Designing a minibinder against integration host factor subunit beta

How does a small protein cover a surface that is oily in some places and charged in others? Burying a nonpolar side chain frees it from water, while burying a polar one takes away partners it already has. Our target, the beta subunit of bacterial integration host factor, presents both kinds across its helices, strands and loops.

The target sequence is: MIKSELVQRIAEHNPHLYQRDVENIVNAILEEIVSALARGDRVELRGFGAFSVKHRPARAGRNPRTGEHVPVEQKSVPFFKTGKEMRERLNRDGLDGATPPSPPAA

We begin with this helical minibinder of 84 residues: PSIEYYLEMAENGESALIILRGSVKHGGKLAEAIFKRLDRLEASDDPEDKKKAEIMMAQIKLIHRLIMLLKEVLGDELDEKINQ

This is the structural model for those sequences.
């Protein structure tokens, strides 16, 4: 999903806000998170969870079918770990508040 | 705006997007404060406090959805920043 699509979806759920205001708020949030993650910092929202970056090093990986080691290019993947408090309350209402997945398992 | 300003927004069912922005800006202190307030409201015998707790929990659900949506674009935004 691209940022313009994200802004549009958020604006649909916030009809009392102008789309320009939604865009400005989304950009402000993303800038703060991205800047921190680019520095190697975490963004902790104590209670909600934390944003971090997982680095997949440019090293030997494994072929999942053969177990053979193969080269894997380094990649920085954003990750959000849902906090205990949020997860417990989401699960209490029957919502799956499971820990945000690691990068999707292929 | 202060943490108390955002806590009042959450209790009244005001914009989850604005509350999330406040939580990021306050370094997570607002998120912690929201759950502390929710616990107090849920423990109260006052029907008005229980109503506020339900409204606040609905806002927490919306904030969680917003976080998941933001994460979907965060990868491209981060790659762009690193390559500058």

All structures and outcomes here are model predictions, untested by experiment. Each step makes one mutation in the parent sequence, meaning the best design so far, and is judged against it.

What happens with histidine in place of Leu70, a residue of binder helix 4 that rests against the target's Ile29 and Leu30? Predicted binding is weaker, and we keep leucine. The histidine finds no lasting contact with the target, probably because its polar ring is a poor match for these hydrocarbon neighbours.

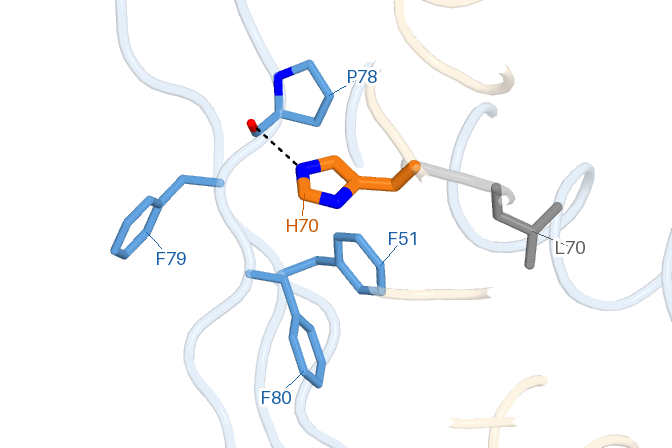
Histidine (orange) in place of Leu70 (gray), with the old binder laid onto the new pose and target Phe51, Pro78, Phe79 and Phe80 in blue. Dashes in these pictures mark polar contacts in a single prediction; only those that persist from model to model count as bonds in the text.

And isoleucine in place of Leu70, facing the same target pair? This is predicted to be neutral, so the parent sequence stands. Isoleucine only grazes target Leu6, Ile29, Leu30, Ile33 and Phe51, which suggests that staying nonpolar matters more here than leucine's exact shape.

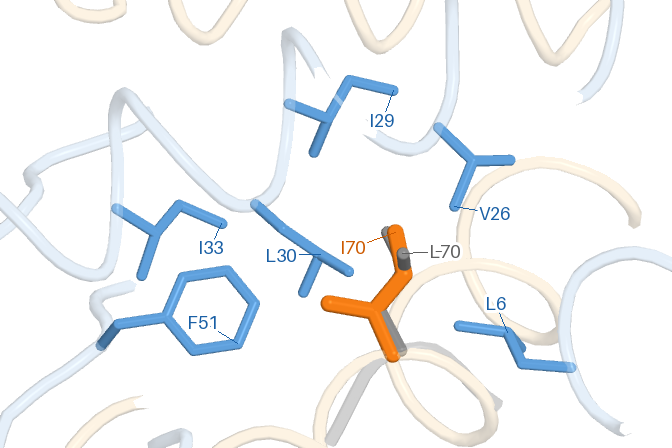
Isoleucine in place of Leu70, among target Leu6, Ile29, Leu30, Ile33 and Phe51.

Over in binder helix 2, what about valine in place of Ile18, which just brushes target Ile25? Predicted binding is essentially unchanged, and isoleucine stays. Valine lightly touches the target's Leu17 and Ile25, so the missing carbon was probably doing little.

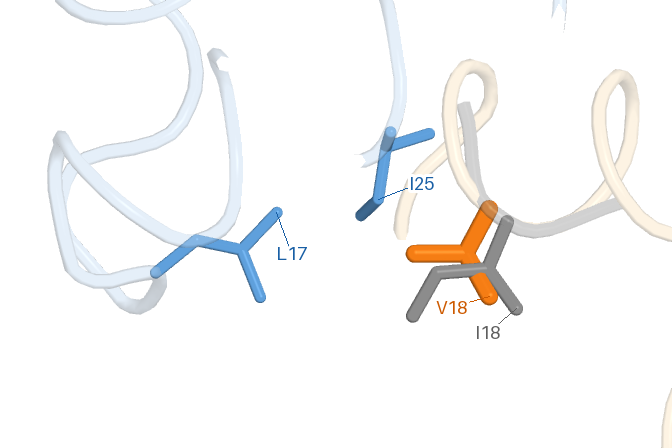
Valine in place of Ile18, near target Leu17 and Ile25.

What would you expect from phenylalanine in place of the binder's Leu17, which nestles from helix 2 against target Ile10, Val22 and Ile25? It is a far poorer predicted binder, and we drop it. The ring keeps those partners and adds target Leu17 and Val26, but binder Leu20 loses target Ile29, and binder Val24 loses target Glu32. The extra bulk may push the rest of the helix out of position.

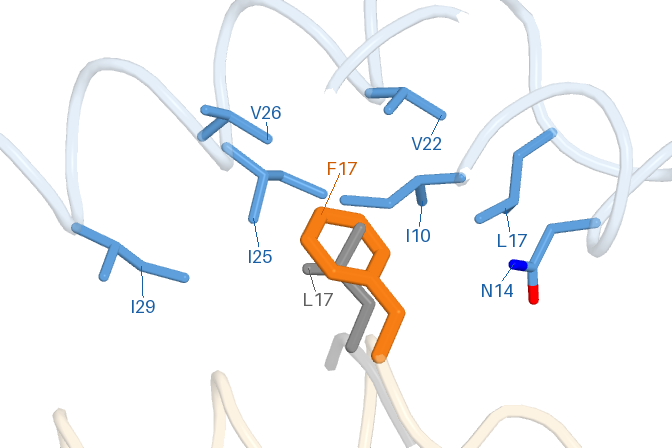
Phenylalanine in place of binder Leu17, with target Ile10, Leu17, Val22, Ile25 and Val26.

How does methionine fare in place of Val73, on helix 4 against target Met1, Ile2, Leu6 and Leu30? It underperforms badly in silico, so valine remains. Methionine holds target Leu6 and Leu30 but trades Met1 and Ile2 for Lys3, and binder Leu70 loses target Ile29. This corner seems to suit a compact side chain better than a long, flexible one.

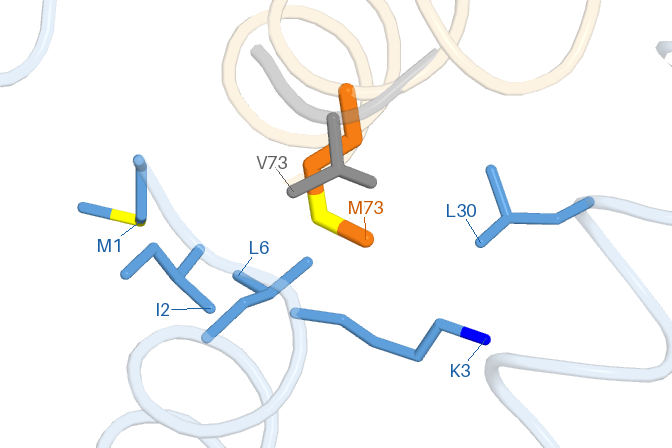
Methionine in place of Val73, with target Met1, Ile2, Lys3, Leu6 and Leu30.

What comes of serine in place of Ala31, which lies in binder helix 3 against target Leu45 and Phe48? The mutation is predicted to be beneficial, and it enters the parent sequence. Serine keeps both contacts and hydrogen bonds to the backbone of target Leu45 and Arg46, while binder Gly28 gains a backbone hydrogen bond with target Glu44. The likely advantage is a hydroxyl that finds polar partners without crowding the site.

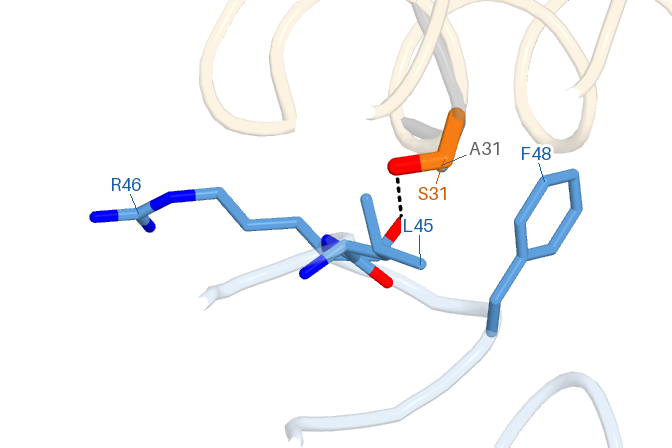
Serine in place of Ala31, beside target Leu45, Arg46 and Phe48.

One turn along, what about glutamine in place of Phe35, whose ring touches target Gly47, Phe48, Glu85, Met86 and Arg89? Predicted binding is much weaker, and phenylalanine stays. Glutamine hydrogen bonds to target Arg89 and the Gly47 backbone but gives up Phe48, Glu85 and Met86. The binder's new bonds to target Glu44 and Leu45 also go. Apparently the added polar contacts cannot repay the loss of nonpolar packing.

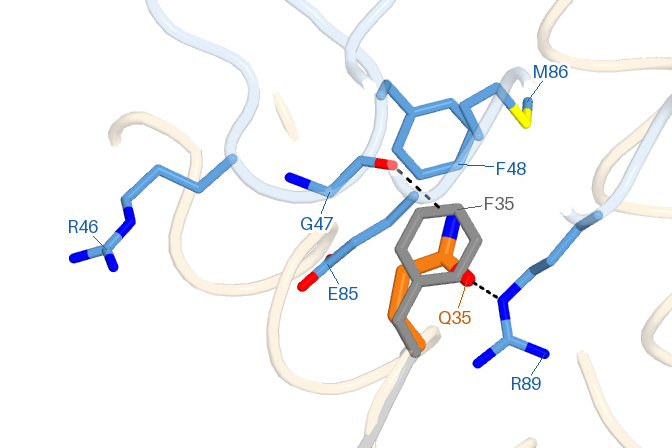
Glutamine in place of Phe35, with target Gly47, Phe48, Glu85, Met86 and Arg89.

What if we put tryptophan in place of Glu77, a helix 4 residue that skims target Lys3, Leu30 and Val34? This is predicted to be strongly deleterious, and we discard it. Tryptophan sits more firmly on those same residues, while binder Ile60 loses target Met86. The contacts offer no clear explanation, though removing a negative charge near target Lys3 may contribute.

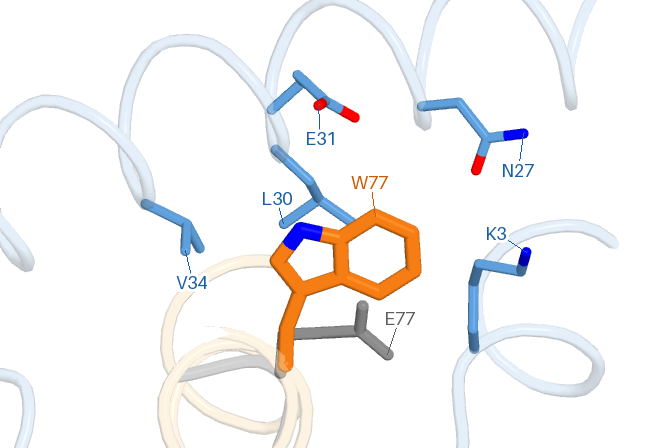
Tryptophan in place of Glu77, with target Lys3, Leu30, Glu31 and Val34.

Back at the ring between the target's Gly47 loop and Arg89 helix, how does leucine do in place of Phe35? It performs about equally in silico and is not adopted. Leucine retains target Gly47, Phe48 and Glu85, and binder Ile34 now reaches target Phe48 too. Set beside glutamine, this suggests that nonpolar character counts for more than the ring itself.

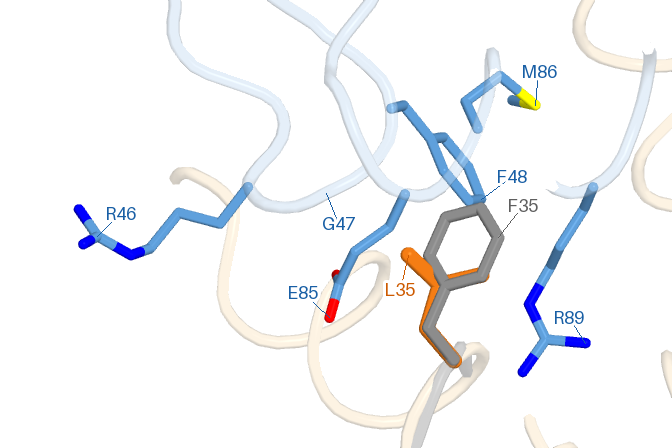
Leucine in place of Phe35, with target Gly47, Phe48, Glu85, Met86 and Arg89.

What about alanine in place of the binder's Leu17, in its niche among target Ile10, Val22 and Ile25? The result is a much poorer predicted binder, so leucine remains. Alanine scarcely reaches target Ile10, Ile25 and Ile29. It probably underfills a space that phenylalanine overfills.

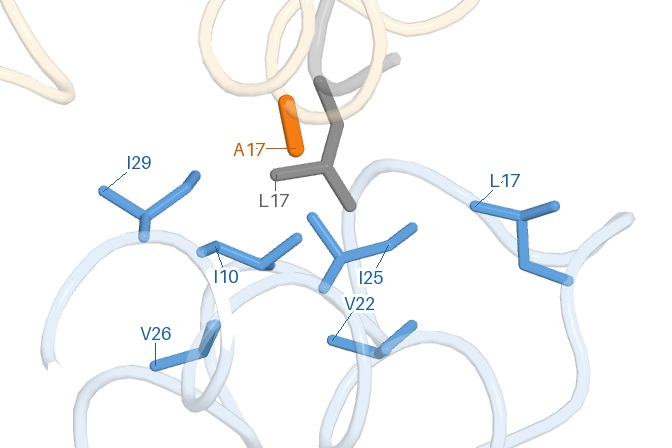
Alanine in place of binder Leu17, with target Ile10, Val22, Ile25 and Ile29.

Near the end of helix 4, what follows from threonine in place of Lys81, which leans on target Val34? It underperforms in silico, and we keep lysine. Threonine still touches target Val34 and nothing else shifts, so the contacts leave this loss unexplained.

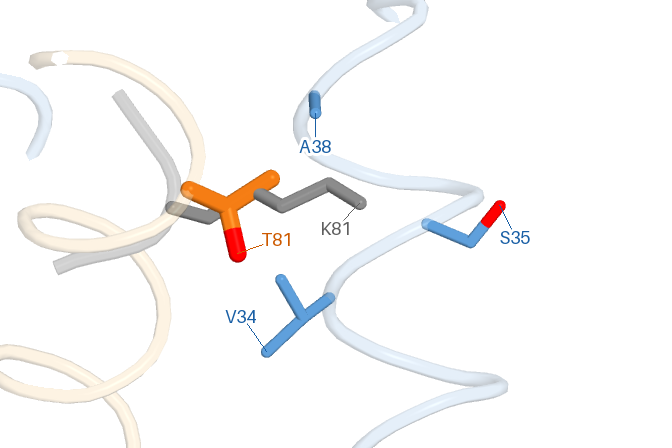
Threonine in place of Lys81, near target Val34, Ser35 and Ala38.

How about glutamine in place of Arg21, which lies across target Ile25 and Ile29 from helix 2? The mutation is predicted to be neutral, and arginine stays. Glutamine covers the same isoleucines, suggesting that the carbon stem makes the contact and the charge is dispensable.

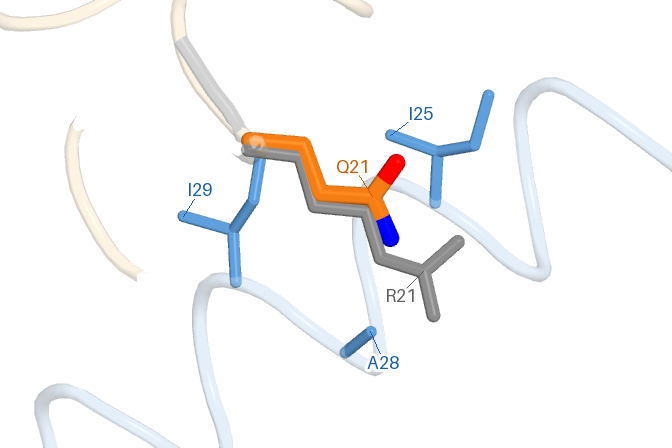
Glutamine in place of Arg21, with target Ile25, Ala28 and Ile29.

What does lysine do in place of the binder's Leu17, the partner of target Ile10, Val22 and Ile25? Predicted binding is far weaker, and the parent sequence stands. The complex cannot be modelled reliably, so we have no new contacts to read. A plausible cause is the cost of burying a charge among nonpolar side chains.

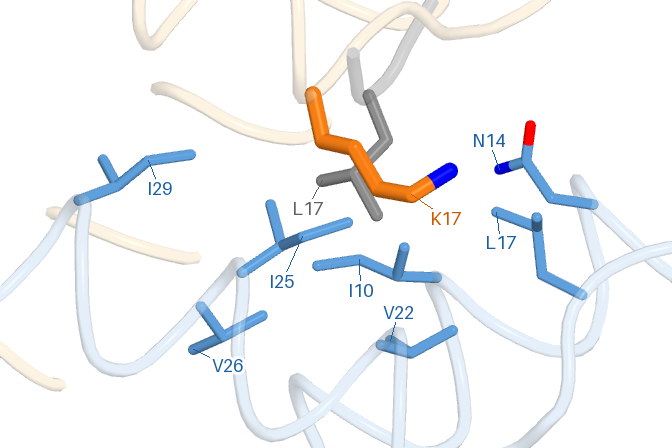
Lysine in place of binder Leu17, with target Ile10, Val22, Ile25 and Val26.

And glutamate in place of Met57, which rests on target Arg89 from helix 4? This is a better predicted binder, and it becomes the parent sequence, with Ser31 retained. Glutamate forms a salt bridge with target Arg89, and binder Ile60 gains target Phe48. The charge pairing probably outweighs both the nearby negative charge of target Asp93 and the loss of hydrogen bonds from binder Ser31 to target Leu45 and from binder Glu32 to target Arg46.

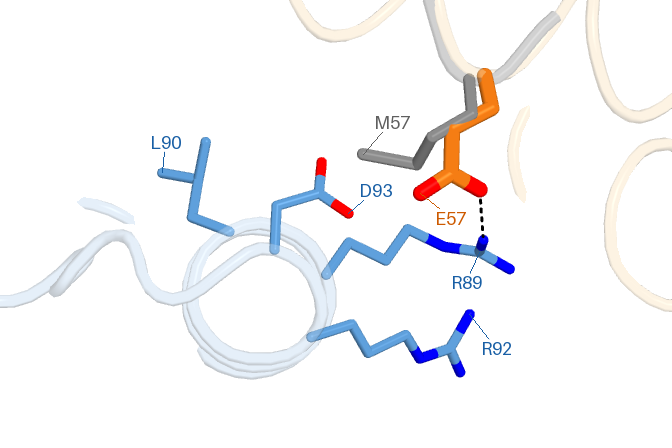
Glutamate in place of Met57, with target Arg89, Leu90, Arg92 and Asp93.

In this new background, what happens with histidine in place of Leu70, whose steady partner is now target Leu30? It is predicted to be strongly deleterious, and leucine stays. This time histidine does touch target Lys3 and Leu30, but binder Ser31 and Ile60 both lose target Phe48. Together with the isoleucine result, the histidine steps point to a need for an aliphatic side chain.

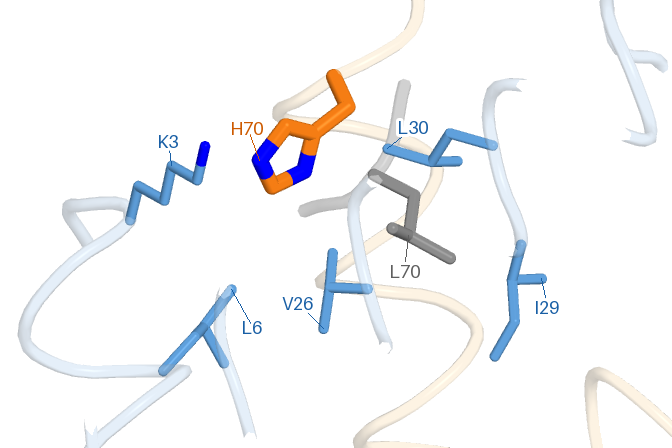
Histidine in place of Leu70, with target Lys3, Leu6, Val26, Ile29 and Leu30.

What would isoleucine do in place of Ser23, a helix 2 residue in glancing contact with target Leu45? Predicted binding hardly moves, so serine remains. Isoleucine settles against target Leu45 and Phe48, but binder Val24 loses target Leu45, and the gain and loss may cancel.

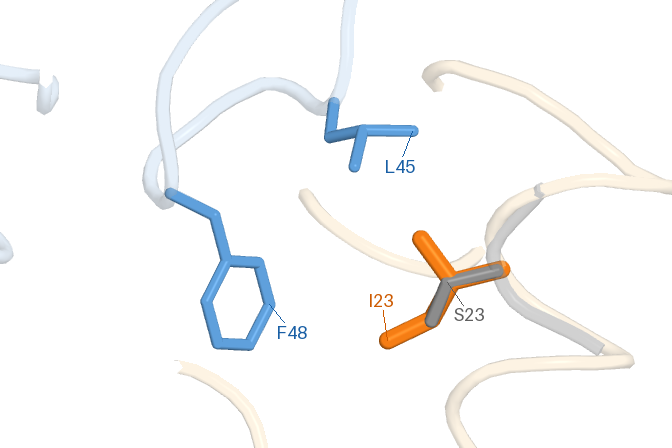
Isoleucine in place of Ser23, beside target Leu45 and Phe48.

What about lysine in place of Arg21, still lying on target Ile25 and Ile29? It roughly matches the parent sequence in silico and is not carried forward. Lysine keeps both contacts, as glutamine does, again implying that the stem matters more than the tip.

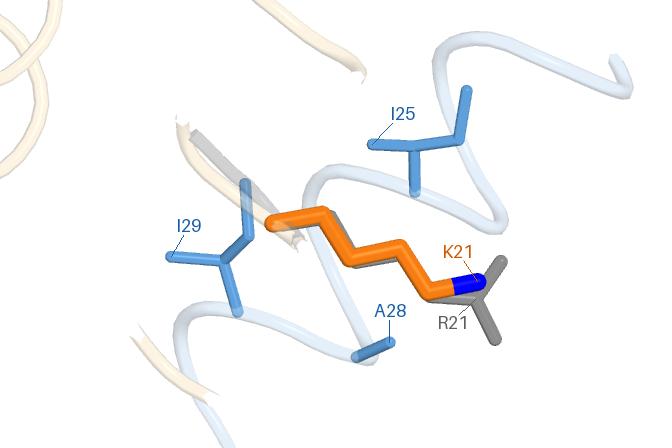
Lysine in place of Arg21, with target Ile25, Ala28 and Ile29.

How does isoleucine fare in place of Phe35, which now touches target Gly47, Phe48, Glu85 and Arg89? It is predicted to be neutral, and we keep phenylalanine. Isoleucine holds all but Arg89, and the hydrogen bonds lost on adding Glu57 return. Like leucine, it seems to supply enough nonpolar surface.

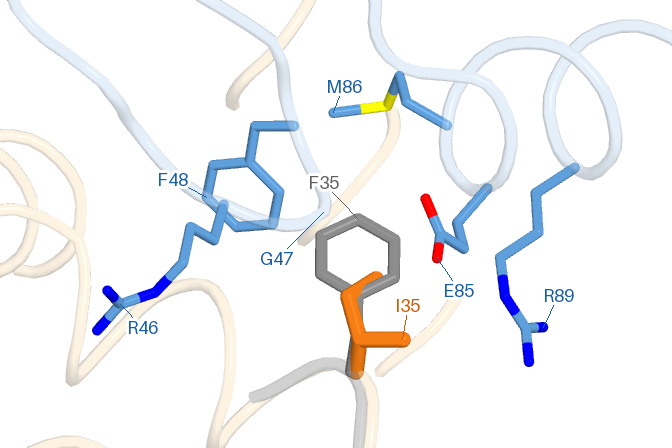
Isoleucine in place of Phe35, with target Gly47, Phe48, Glu85, Met86 and Arg89.

What do you expect of tyrosine in place of Val24, on helix 2 against target Glu32 and Leu45? It underperforms severely in silico, so valine stays. Tyrosine keeps target Leu45 and trades Glu32 for Ile29 and Ile33, while binder Ile60 and Ile67 lose target Phe48. The large ring may wedge into the interface and disturb the seating of helix 4.

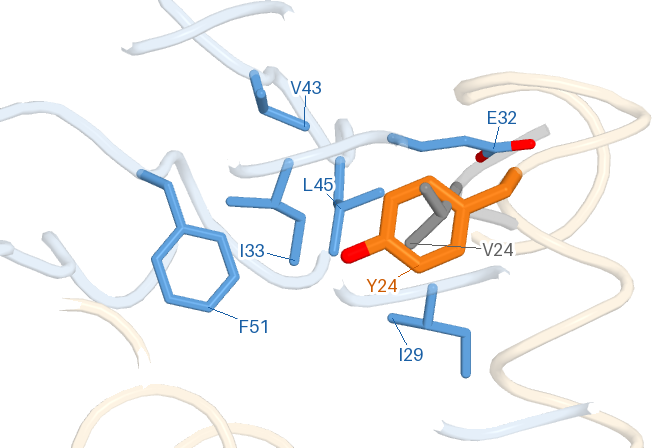
Tyrosine in place of Val24, with target Ile29, Glu32, Ile33, Val43, Leu45 and Phe51.

The best design overall, a better predicted binder than the start, carries serine in place of Ala31 and glutamate in place of Met57: PSIEYYLEMAENGESALIILRGSVKHGGKLSEAIFKRLDRLEASDDPEDKKKAEIMEAQIKLIHRLIMLLKEVLGDELDEKINQ

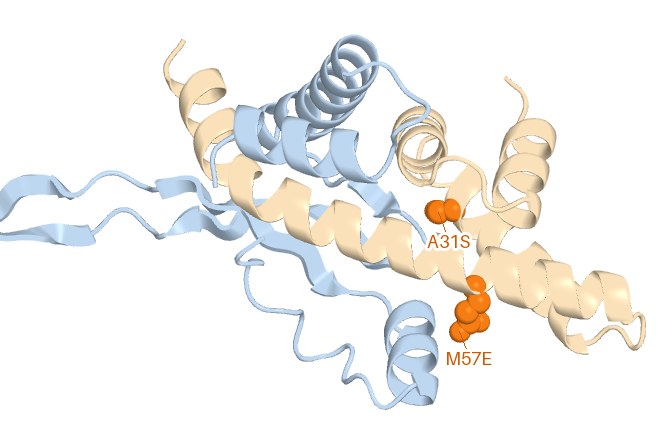
The whole final complex, with the target pale blue, the binder pale orange, and binder Ser31 and Glu57 as orange spheres.

So what does this target want from a binder? The predictions favor a core of well-fitted aliphatic side chains: leucine at binder position 17 against target Ile10, Val22 and Ile25, leucine or isoleucine at 70 near target Leu30, and compact valines at 24 and 73. Binder position 35 calls for a nonpolar group against target Gly47 and Phe48, whether phenylalanine, leucine or isoleucine.

Around that core, they favor polar groups with specific partners: serine at binder position 31 for the backbone of target Arg46, and glutamate at 57 for target Arg89. Binder Glu77 and Lys81 also look worth keeping, and in the final model they pair with target Lys3 and Glu31 respectively. Binder positions 18, 21 and 23 tolerate the mutations tried. The predictions disfavor polar or charged groups at binder positions 17, 35 and 70, shrinking 17, and bulkier residues at 17, 24, 73 and 77, even when these bring new contacts.